# Side-chain swaps in a nanobody against a Knr4/Smi1-like protein

The starting design is a 118-residue nanobody that sits against a bacterial Knr4/Smi1-like domain-containing protein, using all three CDR loops and part of its framework. All structures and binding outcomes here are computed predictions, not measurements.

Target sequence: MKNYLLDEGLFQYPESFKKLIELNLVDFDCWYLLDSEWALSLYEGLQERYPTRKLIPFAKRGDCDDTACFEIGKGNKVQLIHDFATEGWEQRKEFNDFWEWVEYAVKCMIEYNKEDGIE

Starting design: EVQLVESGGGLVQPGGSLRLSCAASGYTSSDYRNGWYRQAPGKGREFVAAIDRSSRTDYADSVKGRFTISRDNSKNTVYLQMNSLRAEDTAVYYCAAKYGRRSPTYYWGQGTQVTVSS

In silico complex, binder last:
């Protein structure tokens, strides 16, 4: 089983995120939960580009630069980040919790597959 | 082998226009998300514009209303029309392509210089 948790002493992942990992629900066909190696690489890039934020990436949209993150100091909220955007313009949306982001990810999956002609 | 070649850069006065081209080979550009990124001296590479395989577009806020990304599938070419250019648009502009939805890897062109100065 792949590891999806960064070793962050200051950040505790929500139980909802751990539940998806337990269920092996990690592939939403345009959104993918990040294994720890990929998450660490994105974390380092996000720290360089947005040094005033502590963004903990947990999922990436495979067809663009969008990255879903937890943020230290923001509780269970999820930040949808446009990576490579000019600093100060990276924030696309905020979700109230991980479950709300999961609903969004499933909607993206459905829309993407309908565009491919899968009814 | 995937190759992307940018052209159309140059020196232009503020308020002027340029059209950048990105000729693609080794793939069909309509199957990819194509984007333009830029890098000014001493700064990191930043997003400018993208067009996805469904022809939906996205723009950096700083260029909305001034720049237009488009694609001509018959020529396998992606364009960036840049109008109302400002000194802050001075940068090397890179074409990028991302194939599929599972790979984090971009294919990058060599870059083309755009300089906006009086």
């Amino acid at each position: 089983m792949k590891n999806y948790l960064l070793d962050e002493g200051l950040f505790q992942y929500p139980e909802s995120f751990k539940k998806l990992i337990e269920l092996n629900l990690v592939d939403f066909d345009c959104w993918y939960l990040l294994d720890s190696e990929w998450a660490l690489s994105l974390y380092e890039g996000l720290q360089e580009r947005y040094p005033t934020r502590k963004l903990i990436p947990f999922a990436k949209r495979g067809d663009c630069d969008d990255t879903a993150c937890f943020e230290i100091g923001k509780g269970n909220k999820v930040q949808l980040i446009h990576d490579f955007a000019t600093e100060g313009w990276e924030q696309r949306k905020e979700f109230n919790d991980f479950w709300e982001w999961v609903e969004y990810a499933v909607k993206c999956m459905i829309e993407y597959n309908k565009e491919d002609g899968i009814e | 082998e995937v190759q992307l070649v940018e052209s159309g850069g140059g020196l232009v006065q503020p308020g002027g226009s340029l059209r950048l081209s990105c000729a693609a080979s080794g793939y069909t550009s309509s199957d990819y998300r194509n984007g333009w990124y830029r890098q000014a001296p001493g700064k990191g590479r930043e997003f400018v514009a993208a067009i996805d395989r469904s022809s939906r577009t996205d723009y950096a806020d700083s260029v909305k209303g001034r720049f237009t990304i488009s694609r001509d599938n018959s020529k396998n070419t992606v364009y960036l029309q840049m109008n109302s250019l400002r000194a802050e648009d001075t940068a090397v502009y890179y074409c990028a392509a991302k194939y599929g939805r599972r790979s984090p890897t971009y294919y990058w062109g060599q870059g083309t210089q755009v300089t906006v100065s009086s």

Numbering is sequential along each chain and follows no antibody scheme. In CDR1, binder R33 forms a salt bridge with target loop residue D65. In CDR2, R53 and R56 pair with D116 and E115 on a target helix. In CDR3, R101 and R102 reach the target's acidic D27/D29 loop, while K98 lies close to target K60. Framework residues Y37 and F47 rest against target F84.

Each candidate is made from, and compared with, the best design so far, called the parent.

1. For the R33->M, R101->W and R102->L candidate, predicted affinity declines sharply. In the parent, these arginines pair with target D65, D27, D29 and D116. Hydrophobic side chains cannot form those salt bridges, which may be why the candidate has no reliable placement on the target.

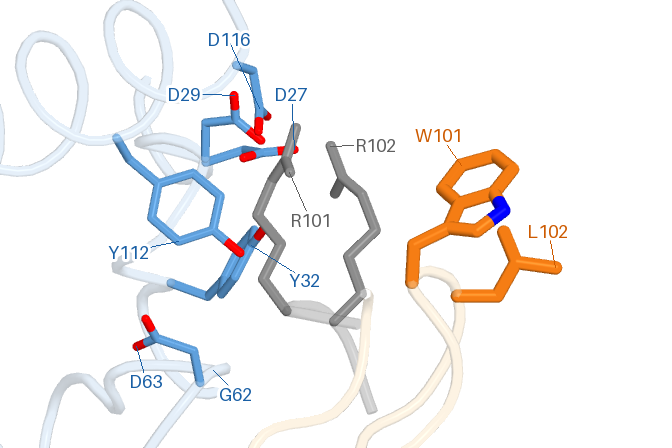
R101->W and R102->L near target D27, D29 and Y32, with old side chains gray, new ones orange and target residues blue. Each close-up shows one of several predicted models, with close polar atoms joined by dashes; a bond that most other predictions lack is treated as absent in the text.

2. With R53->Y, R56->K and K98->N applied, predicted binding is greatly reduced. Binder Y53 still hydrogen-bonds to target Y112 but has no salt bridge to D116, while K56 keeps the pairing with target E115. N98 removes a like-charge contact, along with the hydrogen bond to the target's G62 backbone. The binder shifts, gaining packing on target K60 and F84 and leaving H82, R92 and W89.

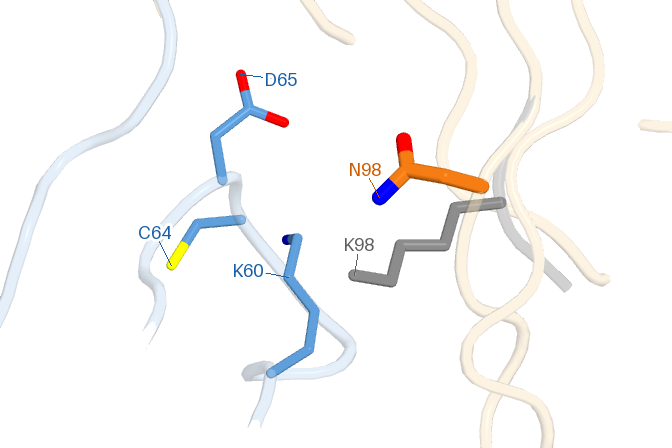
K98->N with target K60, C64 and D65.

3. Consider R53->K, R56->K and R102->I. Relative to the parent, modelled affinity is much lower, and no dependable pose emerges. The lysines keep the charge facing target E115 and D116 but lack arginine's reach and broad hydrogen-bonding group. Isoleucine cannot pair with target D27 or D29. Either change could contribute.

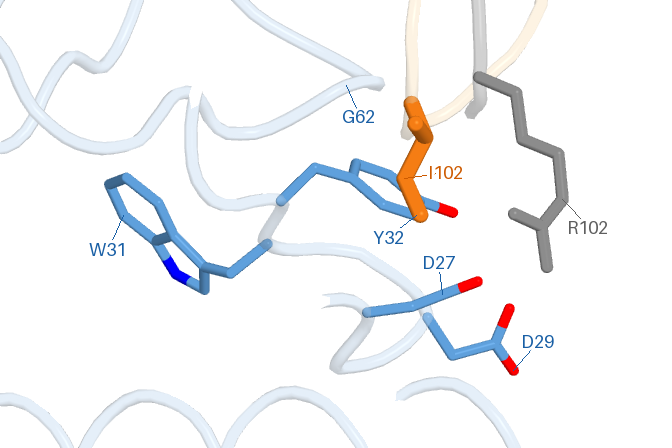
R102->I with target D27, D29 and Y32.

4. The R53->H and R102->N candidate is predicted to underperform the parent by a wide margin. Shorter, largely neutral side chains replace the arginines that pair with target D116, D27 and D29. Weakening the attraction to both acidic patches at once is a plausible cause, though the new pose is too uncertain to show it.

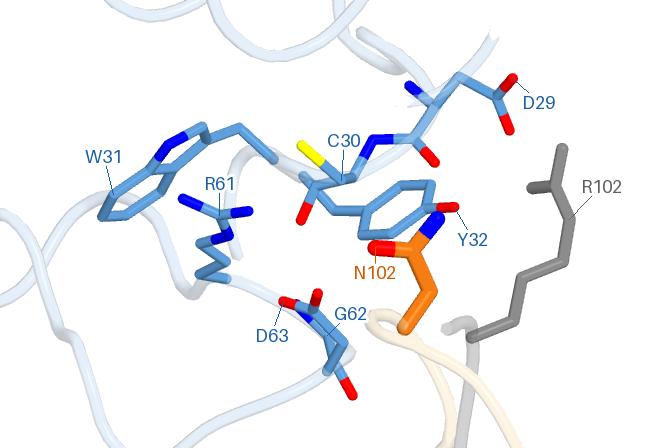
R102->N with target D29, W31 and Y32.

5. What R101->I and S103->G produce is far weaker predicted binding. In the parent, S103 only grazes target G62, whereas R101 bridges to target D29 and D116 and lies against Y112. The missing arginine is thus the likelier cause, although glycine may also loosen CDR3. The candidate's own contacts cannot be read with confidence.

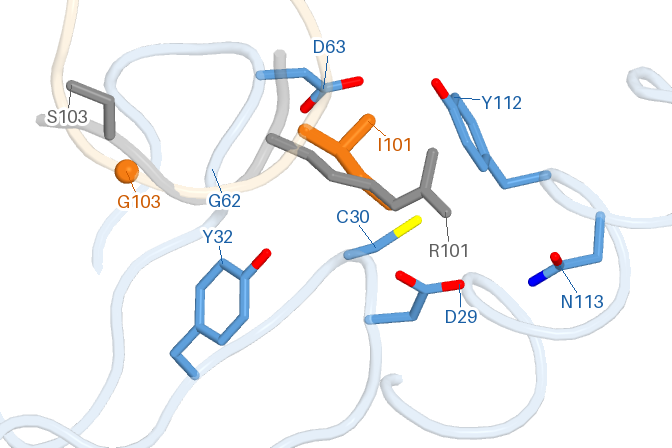
R101->I and S103->G with target D29, Y32 and Y112.

6. For the R33->N, R101->A and R102->Y candidate, computed affinity falls steeply, and the binder finds no clear pose. These are the positions changed in candidate 1, now given smaller or more polar residues. The shared result suggests that the lost pairing with the target's aspartates matters more than the choice of neutral replacement.

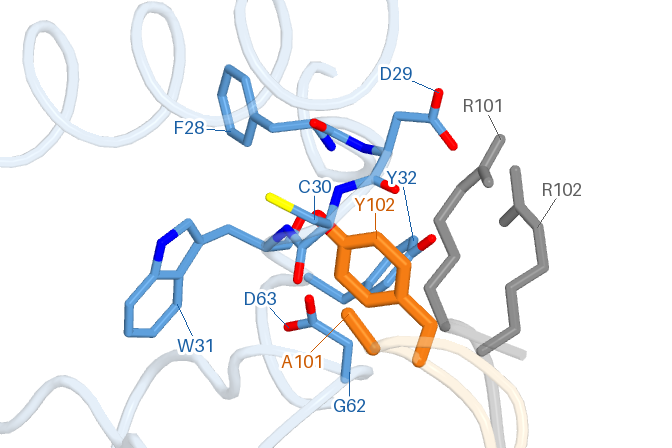
R101->A and R102->Y with target D29, W31 and Y32.

7. With S54->R and K98->F applied, predicted binding is enhanced. Where serine hardly reaches target E115, R54 forms salt bridges with E115 and D116 and a hydrogen bond to the Y112 backbone. F98 lies against target K60 and G62, replacing a likely repulsion between lysines with packing by a neutral ring. Either swap could account for the gain, which comes despite lost contacts with target R92 and W89. This candidate becomes the parent.

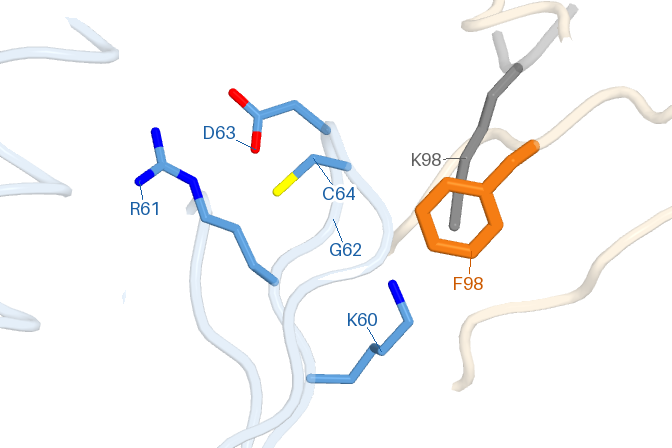
K98->F with target K60, R61 and G62.

8. Consider S29->V and R102->W. Relative to the parent, predicted affinity is raised. Binder position 29 has no stable target contact before or after. R102 only brushes target Y32 in this parent, so it has no salt bridge to lose, and W102 only brushes target W38. The benefit may be indirect: binder R101 gains a salt bridge to target D27 and packing on Y32, and R54 settles against target Y112. Both swaps are carried forward.

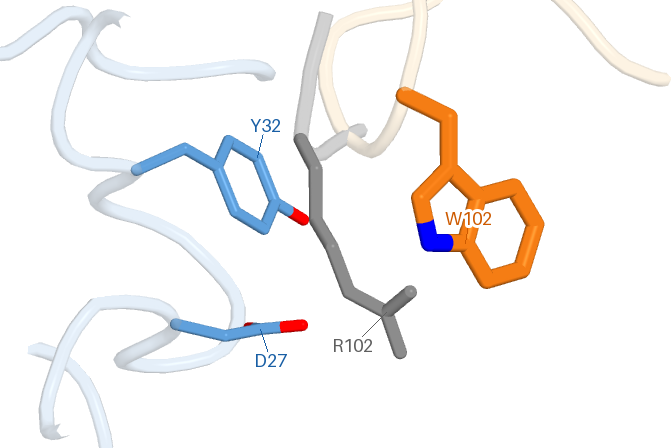
R102->W with target D27 and Y32.

9. The D52->S, G100->V and W102->L candidate underperforms the parent in modelled binding. V100 adds packing against target Y32, K60 and G62, while S52 and L102 make only glancing contact with the target. Binder Y106 loses its hydrogen bond to target K60, but R101 gains one to target Y32. The contacts do not clearly explain the decline.

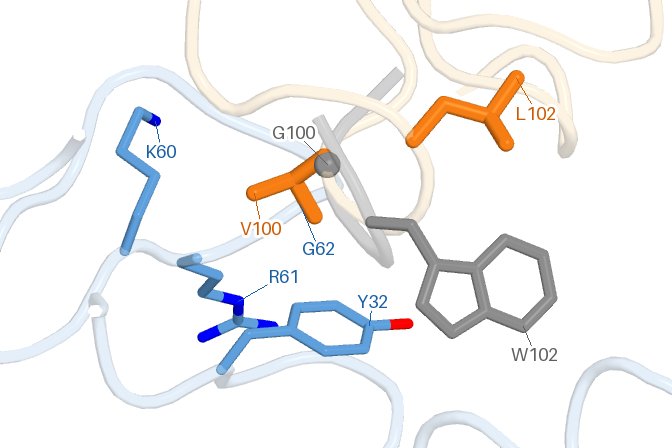
G100->V and W102->L with target Y32, K60 and G62.

10. What R54->Y, T105->M and Y106->R produce is much weaker computed binding. Y54 offers hydrogen bonds to target E115 and D116 in place of salt bridges. R106 pairs with target D65 but puts a positive charge beside K60, to which the tyrosine hydrogen-bonds in the parent. M105 stays marginal. The pose moves and binder R33 loses its bridge to target D65, so the cost may be spread across the interface.

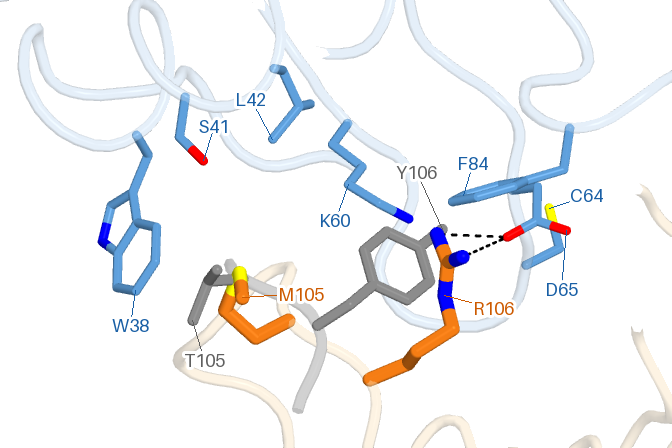
Y106->R and T105->M with target W38, K60, D65 and F84.

11. For the R101->L and W102->F candidate, predicted affinity declines. Leucine makes no lasting contact where arginine pairs with target D27 and D29 and rests on Y32. Binder position 102 remains peripheral, so the loss probably comes from position 101. A restored salt bridge from binder R53 to target D116 may cushion it.

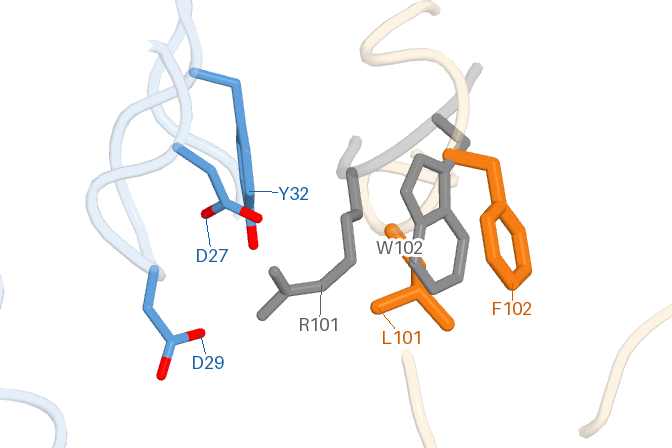
R101->L and W102->F with target D27, D29 and Y32.

12. With D52->S and F98->I applied, binding is expected to be much reduced, and the binder's placement becomes uncertain. The parent's D52 has no persistent target contact, but F98 lies against target K60 and G62. A branched isoleucine may fit there less well than a flat ring. D52->S also appears in candidate 9, however, and may carry its own cost.

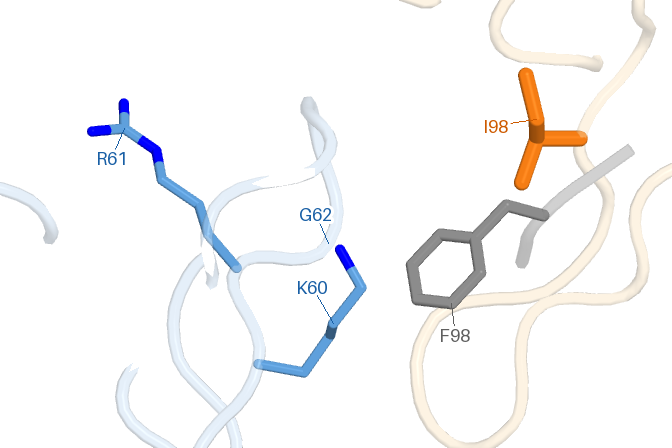
F98->I with target K60, R61 and G62.

13. Consider R54->K and F98->E. Relative to the parent, computed affinity is greatly lowered, with no trustworthy pose to inspect. Lysine may not reproduce arginine's combined hold on target Y112, E115 and D116. Glutamate could in principle pair with target K60, but it gives up aromatic packing and brings negative charge near the target's acidic D63/D65 loop.

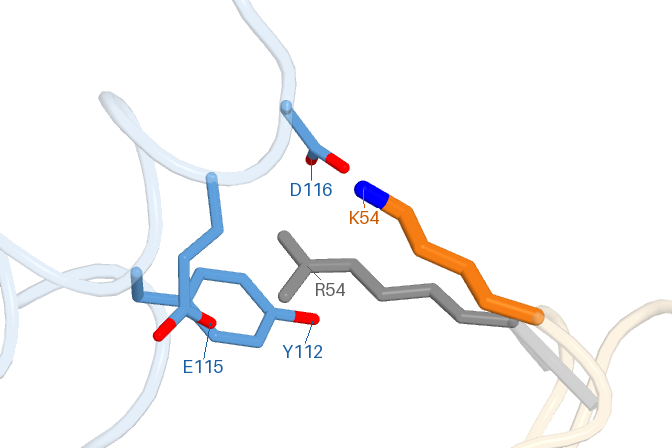
R54->K with target Y112, E115 and D116.

14. The R33->S and Y106->K candidate falls far short of the parent in predicted binding. Both original residues engage target D65, with R33 also packing against target D63 and C64, and Y106 against target K60 and F84. Serine is probably too short to substitute, and lysine may be repelled by target K60. No settled pose is available to confirm either idea.

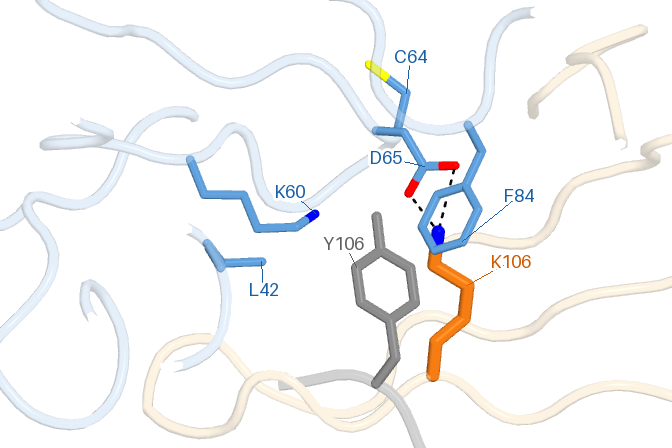
Y106->K with target K60, D65 and F84.

15. What Y99->N, G100->V and T105->N produce is tighter predicted binding. V100 nestles against target Y32, W38 and K60, where glycine has no side chain to offer. N105 turns a faint contact with target helix residue S41 into a hydrogen bond, and binder position 99 still has no steady partner. Since V100 also occurs in the weaker candidate 9, it does not guarantee a gain by itself. All three swaps pass into the new parent.

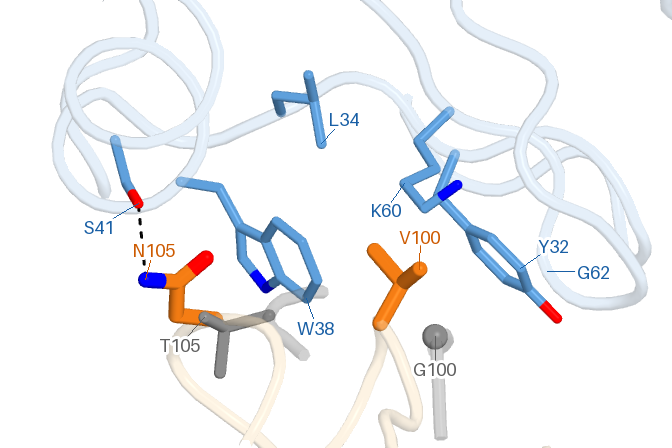
G100->V and T105->N with target Y32, W38, S41 and K60.

16. For the R54->V and S103->L candidate, modelled affinity drops sharply. Valine keeps neither arginine's salt bridge to target D116 nor its hydrogen bond to the Y112 backbone. L103 packs against target W38 in place of serine's backbone hydrogen bond, and binder Y106 loses its packing on that ring. The weakened hold on the target's acidic helix is a likely contributor.

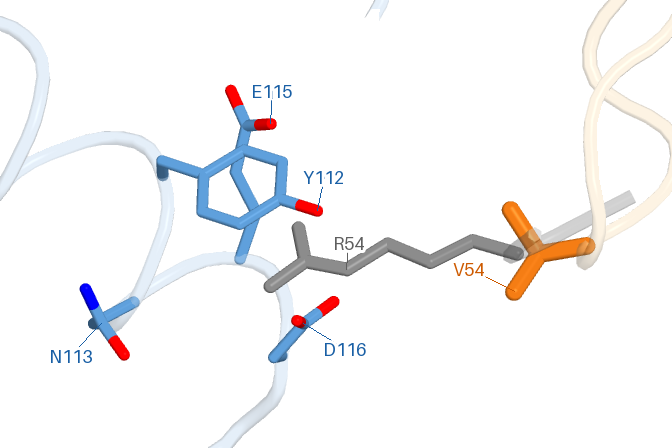
R54->V with target Y112, E115 and D116.

17. With R101->G, S103->I and Y106->W applied, predicted binding is strongly reduced. Glycine drops the salt bridges to target D27 and D29, and I103 loses the backbone hydrogen bond to target W38. W106 still meets target W38 and K60, but without tyrosine's hydrogen bonds to K60 and D65 or its packing on L42 and F84. Binder V100 also loses packing, suggesting that CDR3 as a whole sits less snugly.

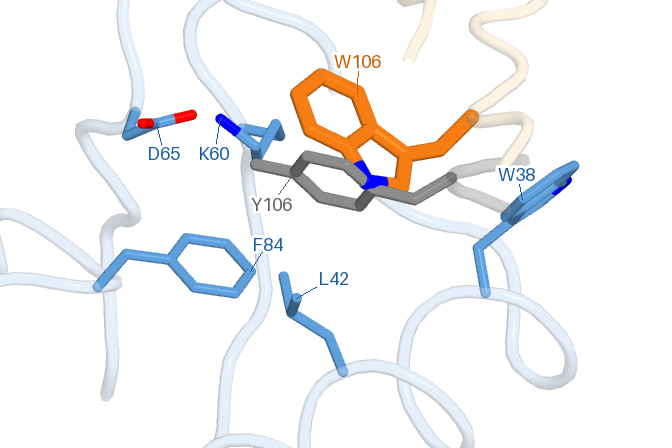
Y106->W with target W38, L42, K60, D65 and F84.

18. Consider R54->H and R101->P. Relative to the parent, expected affinity is far lower. Histidine scarcely reaches target E115 and D116, and proline keeps none of the contacts with target D27, D29 and Y32. Binder R53 steps in against target Y112 and D116, but this apparently cannot offset losses at both acidic patches.

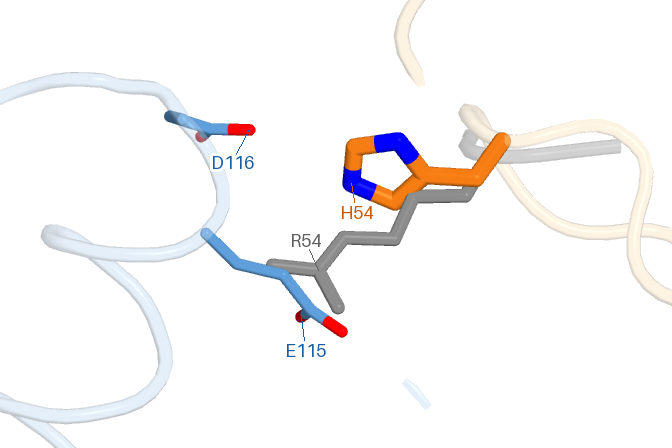
R54->H with target E115 and D116.

19. The R33->N and D52->E candidate is predicted to bind much more weakly than the parent. N33 hydrogen-bonds to the target's G62 backbone but gives up the salt bridge to D65, while E52 keeps a negative charge beside target D63. The binder thus faces this acidic loop with less positive charge, a plausible cause. Binder F98 and V100 also lose packing on target W38 and K60, respectively.

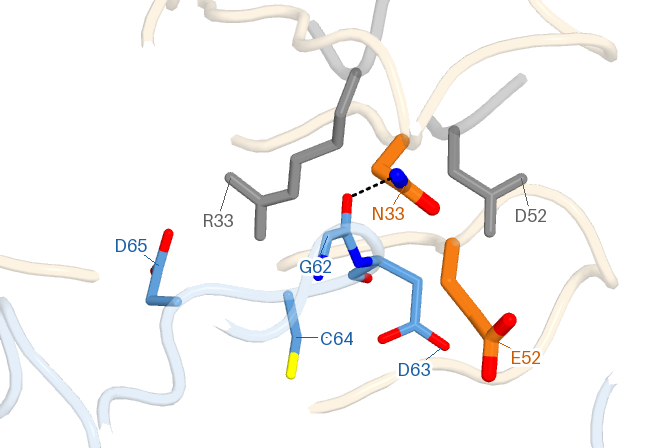
R33->N and D52->E with target G62, D63, C64 and D65.

The best design overall is candidate 15, which has a confidently modelled interface and is predicted to bind far better than the start. It carries S29->V, S54->R, K98->F, Y99->N, G100->V, R102->W and T105->N.

Final design: EVQLVESGGGLVQPGGSLRLSCAASGYTVSDYRNGWYRQAPGKGREFVAAIDRRSRTDYADSVKGRFTISRDNSKNTVYLQMNSLRAEDTAVYYCAAFNVRWSPNYYWGQGTQVTVSS

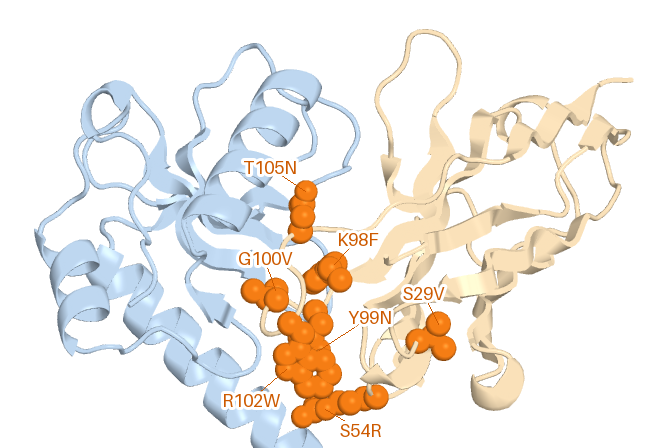
The final complex, with the target pale blue, the binder pale orange and side chains that differ from the start as orange spheres.

Every candidate combines swaps, so preferences at single positions are inferences. The predictions favor an arginine at each acidic patch: binder R33 at target D65, R54 at the target's E115/D116 helix, and R101 at target D27 and D29. Every candidate that replaces one of these fares worse. Position 102, by contrast, accepts tryptophan once its arginine no longer forms salt bridges.

Around target K60 and the aromatic Y32, W38 and F84, the predictions favor neutral side chains that pack closely. That means phenylalanine at binder position 98, valine at 100 in the company of N99 and N105, and tyrosine at 106, which also hydrogen-bonds to target K60 and D65. Binder N105 adds a polar link to target S41, and framework residues Y37, R45, F47 and W108 hold target F84, though no swap tests them.

The predictions argue against charged residues at binder positions 98 and 106, against exchanging Y106 for the bulkier tryptophan, and against shortening or neutralizing the arginines that reach the acidic patches.